A phenylalanine in a loop near the target's C terminus offered an aromatic face to an incoming binder, beside a helical surface rich in acidic side chains. The target was uridine kinase from Clavibacter, possibly a single domain of it, and the binder was a 63-residue helical minibinder. All structures and binding effects described here were model predictions, and experiments might show otherwise.

Target sequence: MPLYRASRAEVLASLADEFLHNYGRGRAFLAVDGGPLADPVAFAHDLAGVLRADGRGAYVARAADFVPDGGAVDADALRDGLVRPFRRAGGDVALRPGGDPVTDVPADAVLIVAGDALQAPELRGLWNAVVYLLLPDEPLATSGGDAGSSAQEAHARYIRQVNPRRAATMIVDVTDPELPRRVFADSC

Starting binder: QELSEEEKRQLVWIYFIRLYRENDGNVSDEDIEELWQKYGPGSSPEAKEKFKSYVKRFLERRR

The predicted pose of the binder on its target:
């Protein structure tokens, strides 16, 4: 086969297949962990689309919907309001507080939760796997100068405290969102 | 347009995953060698060993 740069579709398909290899039985929980500039919600929707095209029930929830008034994600709210109901559900489950429930959720459905700081210690037990969306040239707010947004500063603090790249199951460089690139943990 | 070593490694991994799926998990050491020869030419021997290490870990996680 001729060598060519892998397409977005090929990268997403390989991530989905790798995830299902490890967690293909029963309900499964995948985090798409990315800062405000990485657009984890859009990535999660595309990944869900690949899973659905492969015949697998896939559902996207936003971690931000379980955060009161702009604070950090509340692990108890996310677990009790989304993860536990989805794990137990043989039927209907709401993907956000006050939302219309989704129906006919299959027994082997995948829940994808997208947002920032999803590998915080209080959240680690919720996921079977994590895709970390890497922006290697993202400015970190520790260098001074013009203030970044509050969300960007919170993300920078998360990077320093948790080092989410190290712990993630899969790392994807999204510098060019149309050409995501898998990063292997043992790469220099 | 030439591929970087990282892009070649991504490609060989994608085709390994595809081969594994297409063959219902039946992938031999010779199949893995052929993938590397096709998609990894010009890469260091260290890169090949890293690829094989990922393949081994993937296969050990069979559900």
């Amino acid at each position: 086969m001729p060598l060519y740069r892998a397409s977005r579709a090929e990268v997403l398909a390989s991530l989905a297949d790798e995830f299902l290899h490890n967690y293909g039985r029963g309900r499964a929980f995948l985090a798409v962990d990315g800062g405000p500039l990485a657009d984890p919600v859009a990535f999660a929707h595309d990944l869900a689309g690949v899973l659905r095209a492969d015949g697998r029930g896939a559902y996207v929830a936003r971690a931000a919907d379980f955060v009161p008034d702009g604070g950090a994600v509340d692990a108890d709210a996310l677990r009790d309001g989304l993860v536990r109901p989805f794990r137990r559900a043989g039927g209907d489950v709401a993907l956000r507080p006050g939302g219309d429930p989704v129906t006919d959720v299959p027994a082997d459905a995948v829940l994808i939760v997208a947002g920032d700081a999803l590998q915080a210690p209080e959240l680690r037990g919720l996921w079977n796997a994590v895709v970390y969306l890497l922006l290697p040239d993202e400015p970190l707010a520790t260098s001074g100068g013009d203030a970044g947004s509050s969300a960007q500063e919170a993300h920078a603090r998360y990077i320093r405290q948790v080092n989410p790249r190290r712990a993630a199951t899969m790392i994807v460089d999204v510098t060019d969102p149309e050409l995501p690139r898998r990063v292997f943990a043992d790469s220099c | 347009q030439e591929l970087s070593e990282e892009e070649k490694r991504q490609l060989v991994w994608i085709y390994f995953i595809r081969l594994y799926r297409e063959n219902d998990g039946n992938v031999s050491d010779e199949d893995i060698e052929e993938l590397w020869q096709k998609y990894g030419p010009g890469s260091s021997p260290e890169a090949k060993e890293k690829f094989k290490s990922y393949v081994k870990r993937f296969l050990e996680r069979r559900r």

## Step 1: R9V+L11I

Binder Arg9 lay against target Phe184 and formed a salt bridge with Asp186, while binder Leu11 touched target Leu3 and Ala6. The R9V+L11I variant showed poorer predicted binding. Val9 still reached Phe184 but had no charge to offer Asp186, and Ile11 lost Ala6. Either loss could have mattered.

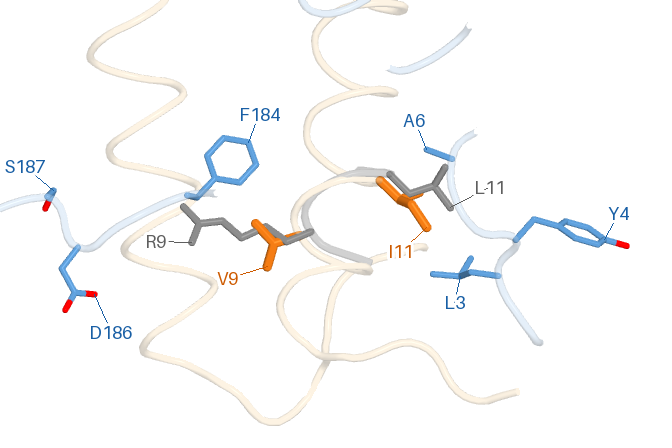
R9V+L11I near target Leu3, Ala6, Phe184 and Asp186, with old side chains gray, new ones orange and target residues blue. Dashes in these pictures mark polar contacts in a single prediction; the text counts only contacts that most of the models share.

## Step 2: L11I+Y39W

Binder Leu11 and Tyr39 both rested on target Leu3. If the binder took on L11I+Y39W, the model suggested, its engagement would be severely impaired. Both new side chains met target Tyr4 instead, and binder Glu7 lost its salt bridge to Arg181. The altered shapes may have unsettled the fit around Leu3.

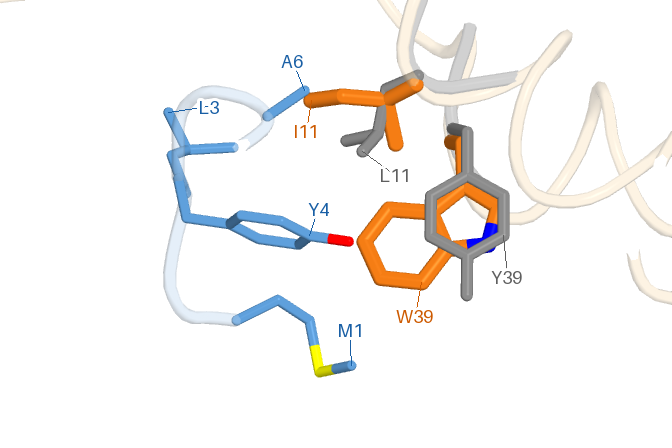
L11I+Y39W beside target Met1, Leu3, Tyr4 and Ala6.

## Step 3: E2G+Y15V

Binder Glu2 grazed target Arg5, and binder Tyr15 hydrogen-bonded to target Tyr4. For E2G+Y15V, the computed strength of binding shrank sharply. No reliable pose emerged. Valine cannot make that side-chain hydrogen bond, a plausible cause, although the glycine was not tested separately.

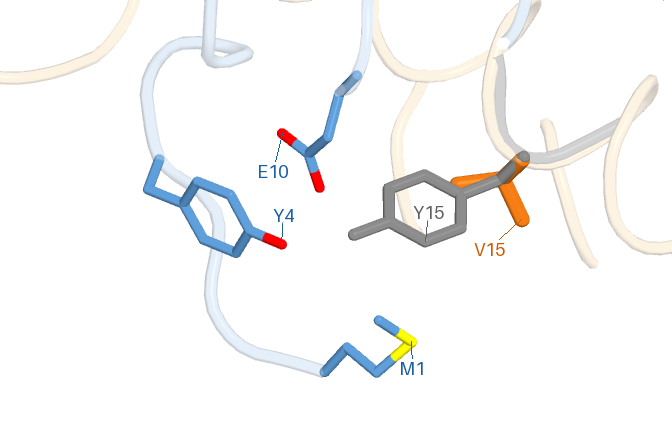
Y15V, superimposed on the earlier pose, near target Met1, Tyr4 and Glu10.

## Step 4: I14Q

Binder Ile14 nestled among Glu10, Val11 and Ser14 of the target helix. Engineered into the running best, I14Q greatly loosened predicted binding. The model could not place the binder with confidence. This lone substitution suggested that the spot needed nonpolar packing, since a buried amide gives up water and must find replacement partners.

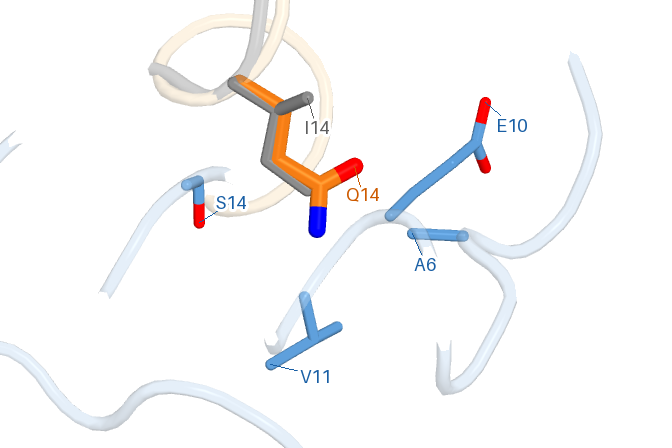
I14Q, superimposed on the earlier pose, facing target Glu10, Val11 and Ser14.

## Step 5: Y39Q+F58Y

Binder Tyr39 touched target Leu3. Binder Phe58 lay against target Glu18 and His21, with a backbone hydrogen bond to the latter. With Y39Q+F58Y, the binder was expected to bind less tightly. The pose shifted, and neither new residue held a stable contact. Removing the ring beside Leu3 may have contributed, but the two effects could not be separated.

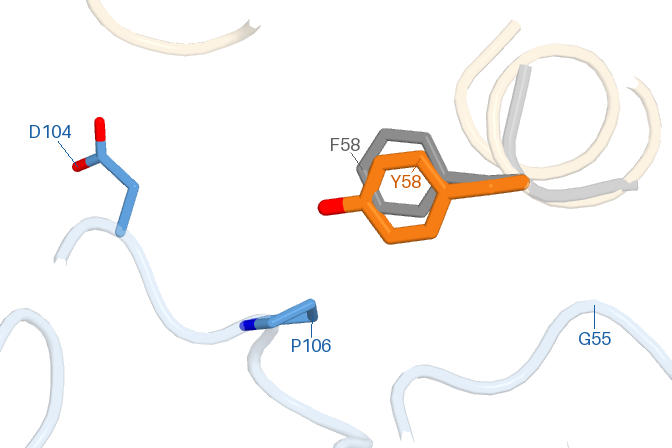
F58Y, with the old binder superimposed on the new pose, near target Gly55, Asp104 and Pro106.

## Step 6: Q1K+L11I

Binder Gln1 brushed target Arg5, and Leu11 sat against target Leu3 and Ala6. The short version for Q1K+L11I: likely much worse binding. Lys1 found no lasting partner, Ile11 only skimmed the target, and binder Tyr39 lost Leu3. Every variant carrying L11I had fared worse, hinting that branching near the backbone fitted poorly, though the substitution never appeared alone.

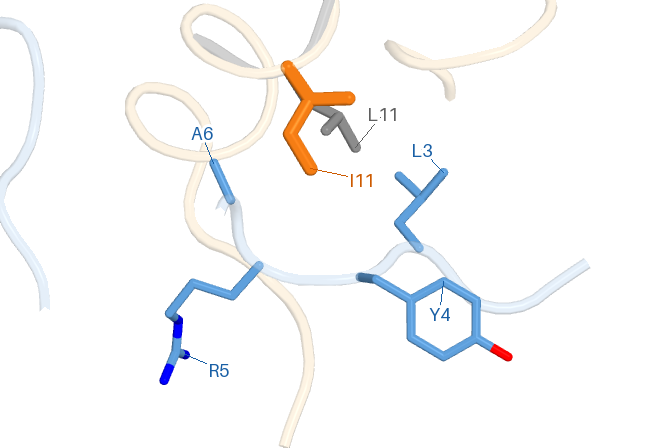
L11I beside target Leu3, Tyr4, Arg5 and Ala6.

## Step 7: Q1N+Q10I

Binder Gln1 was peripheral, whereas Gln10 lay along target Arg181 and Arg182 and hydrogen-bonded to the Arg182 backbone. The Q1N+Q10I variant showed far poorer predicted binding. It had no dependable pose. Isoleucine lacks a polar group for the exposed backbone, making position 10 the likelier cause.

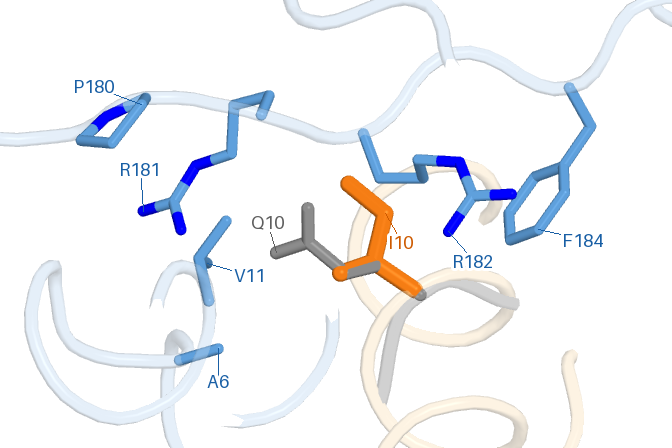
Q10I, superimposed on the earlier pose, near target Arg181, Arg182 and Phe184.

## Step 8: Q10F+R61H

Binder Gln10 held the same target loop, and binder Arg61 touched target Asn22. If the binder took on Q10F+R61H, its engagement was predicted to be badly impaired. Again the placement was uncertain. Phenylalanine adds bulk without replacing the amide's hydrogen bond, though His61 may have shared responsibility.

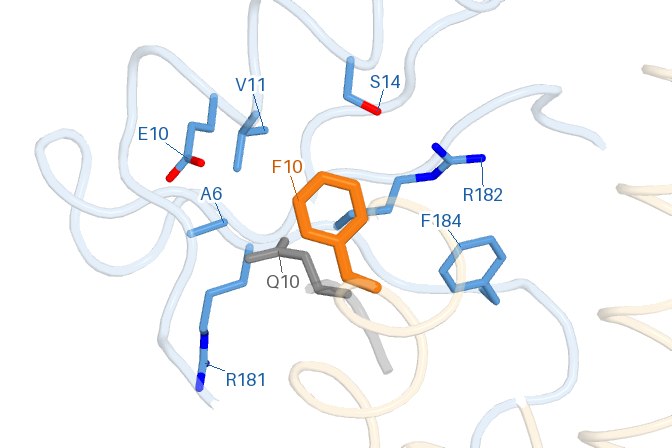
Q10F near target Ala6, Val11, Arg181, Arg182 and Phe184.

## Step 9: E6Q+R21K

Binder Glu6 had no consistent contact, while binder Arg21 formed salt bridges with target Asp17 and Asp54. For E6Q+R21K, the computed strength of binding grew, and this design became the running best. Lys21 preserved the bridges, and Gln6 hydrogen-bonded to the target's Arg182 backbone. An amide can donate to a carbonyl where a carboxylate cannot, which may explain the gain, although neither substitution was isolated.

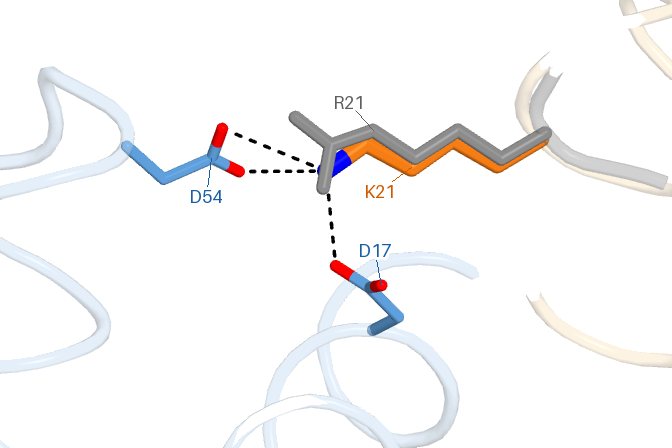
R21K facing target Asp17 and Asp54.

## Step 10: F58L+R63Y

Binder Phe58 covered target Glu18 and His21, and Arg63 lightly touched target Leu20 and His21. Engineered into the running best, F58L+R63Y greatly loosened modelled binding. Leu58 kept His21 but lost Glu18, and Tyr63 made no steady contact. The pose shifted, drawing binder Ile14 away from target Val11 and Ser14. A broad ring at position 58 may have helped seat the binder.

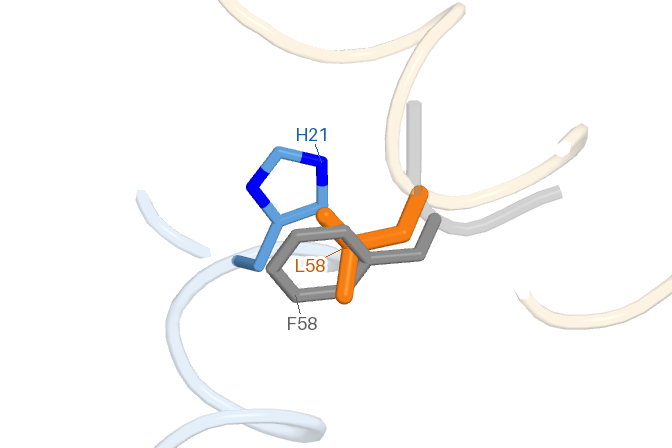
F58L beside target His21, with the old binder superimposed on the new pose.

## Step 11: Q10N+I17M

Binder Gln10 spanned target Arg181 and Arg182, and binder Ile17 touched target Asp17. With Q10N+I17M, the binder was expected to bind less tightly. Met17 retained its contact, and Asn10 kept the backbone hydrogen bond but no longer reached Arg181. Binder Lys21 also lost its bridge to Asp54. Length, as well as polarity, seemed to matter at position 10, although methionine could have contributed.

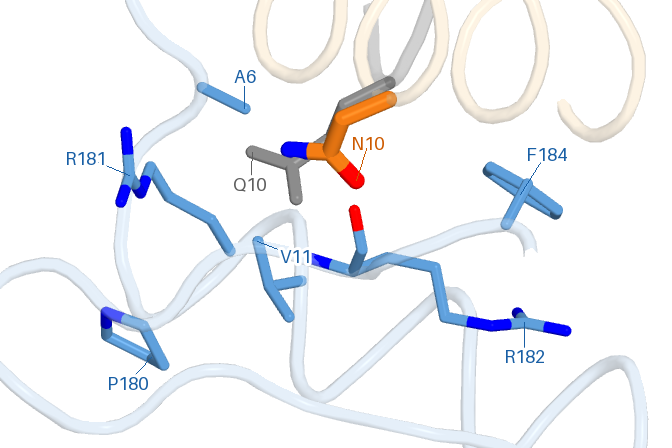
Q10N beside target Pro180, Arg181, Arg182 and Phe184.

## Step 12: Y15H

Binder Tyr15 leaned on target Tyr4 and hydrogen-bonded to it. The short version for Y15H: likely better binding, so it was carried forward. His15 kept the hydrogen bond with less packing, and binder Lys50 gained a salt bridge to target Asp186. A smaller polar ring perhaps let the binder settle more comfortably, whereas the earlier valine could not have kept the bond.

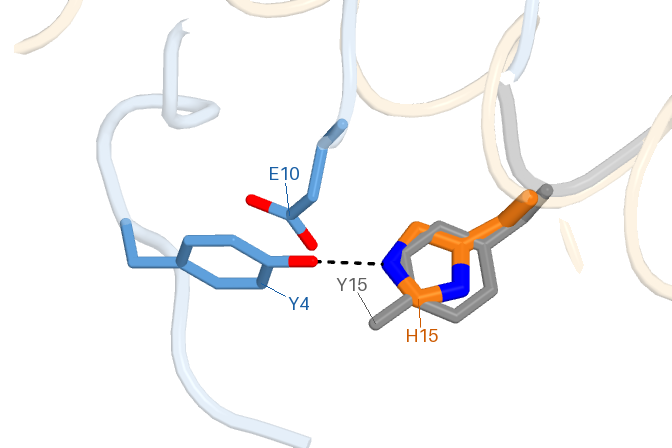
Y15H near target Tyr4 and Glu10.

## Step 13: R9K+R61T

Binder Arg9 engaged target Phe184 and Asp186, while Arg61 now only grazed target His21 and Asn22. The R9K+R61T variant showed poorer predicted binding. Both replacements kept those contacts, though binder Tyr39 lost target Leu3. The contacts gave no clear explanation. Arginine's flat guanidinium may suit Phe184 better than lysine's amine.

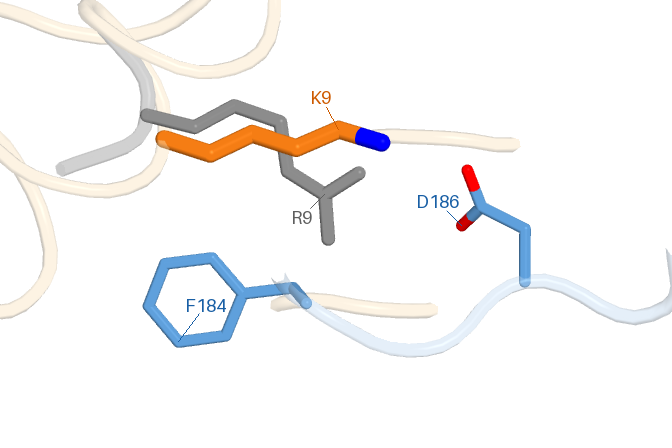
R9K beside target Phe184 and Asp186.

## Step 14: L11A+R61Y

Binder Leu11 now rested on target Leu3 and Tyr4, with Arg61 still skimming His21 and Asn22. If the binder took on L11A+R61Y, its engagement would likely be severely impaired. Tyr61 met Asn22, but Ala11 reached only Tyr4, and binder Lys8 also lost Leu3. Thinner nonpolar packing around that leucine was a reasonable explanation, though not an isolated one.

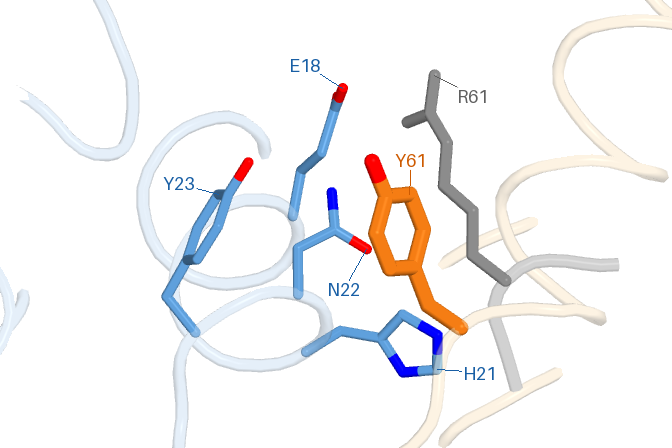
R61Y near target Glu18, His21, Asn22 and Tyr23.

## Step 15: R57V

Binder Arg57 had no persistent contact with the target. For R57V, the computed strength of binding shrank sharply. The binder adopted a different pose, with Val57 brushing target Ala53, Asp54 and Gly55. No lost contact at this position explained the result. Valine favors helices less than arginine does, and removing a positive charge may have weakened attraction to the acidic surface.

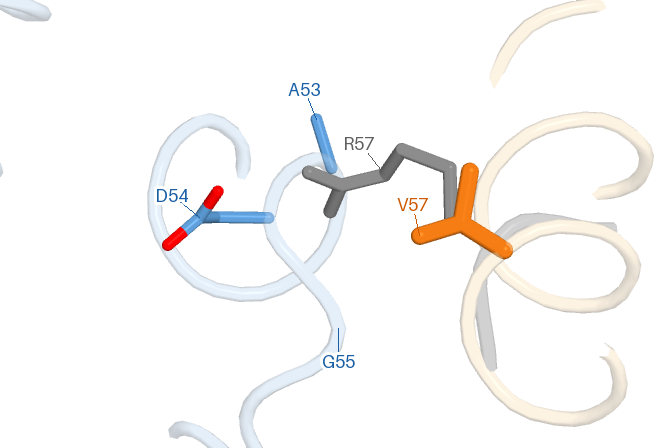
R57V near target Ala53, Asp54 and Gly55, with the old binder superimposed on the new pose.

## Step 16: F58Y+R62G

Binder Phe58 lay against target Glu18 and His21, and binder Arg62 also touched His21. Engineered into the running best, F58Y+R62G tightened predicted binding and was kept. Tyr58 preserved the ring's contacts, while Gly62 scarcely reached His21. Binder Arg61 gained a hydrogen bond to the target's Asn22 backbone, and Gln6 gained one to that of Phe184. Glycine may have freed the helix end to adjust. Since F58Y had also appeared in the weaker variant of step 5, its effect seemed to depend on context.

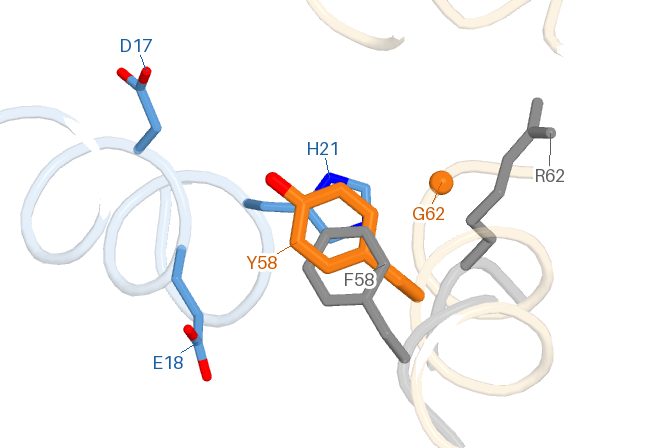
F58Y+R62G near target Asp17, Glu18 and His21.

## The resulting design

The overall best carried E6Q+Y15H+R21K+F58Y+R62G. It was predicted to bind far better than the starting design, with a confidently modelled interface.

Final binder: QELSEQEKRQLVWIHFIRLYKENDGNVSDEDIEELWQKYGPGSSPEAKEKFKSYVKRYLERGR

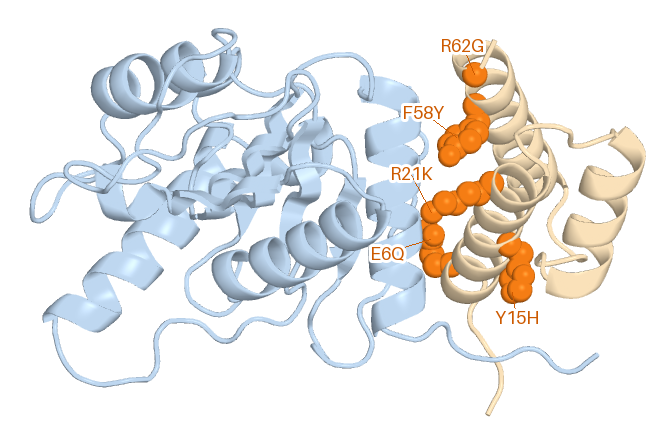
The final complex, with the target pale blue, the binder pale orange and side chains differing from the start as orange spheres.

## What the target favored

Along the target's C-terminal loop, the predictions favored glutamine at binder position 10 against Arg181 and Arg182, an amide at 6 for the backbone, and arginine at 9 spanning Phe184 and Asp186. Near its N terminus, they favored leucine at 11 and tyrosine at 39 against Leu3, with histidine at 15 bonding to Tyr4.

On the target helix, they favored nonpolar isoleucine at binder position 14, a positive charge at 21 for Asp17 and Asp54, and an aromatic ring at 58 over Glu18 and His21. Binder Glu7, Trp13 and Arg18 supplied further polar contacts but were never varied.

The clearest things to avoid were glutamine at 14 and valine at 57, each tested alone. Paired substitutions also argued, less firmly, against nonpolar or shorter residues at 10, isoleucine or alanine at 11, valine at 15, and replacing arginine at 9 or 61.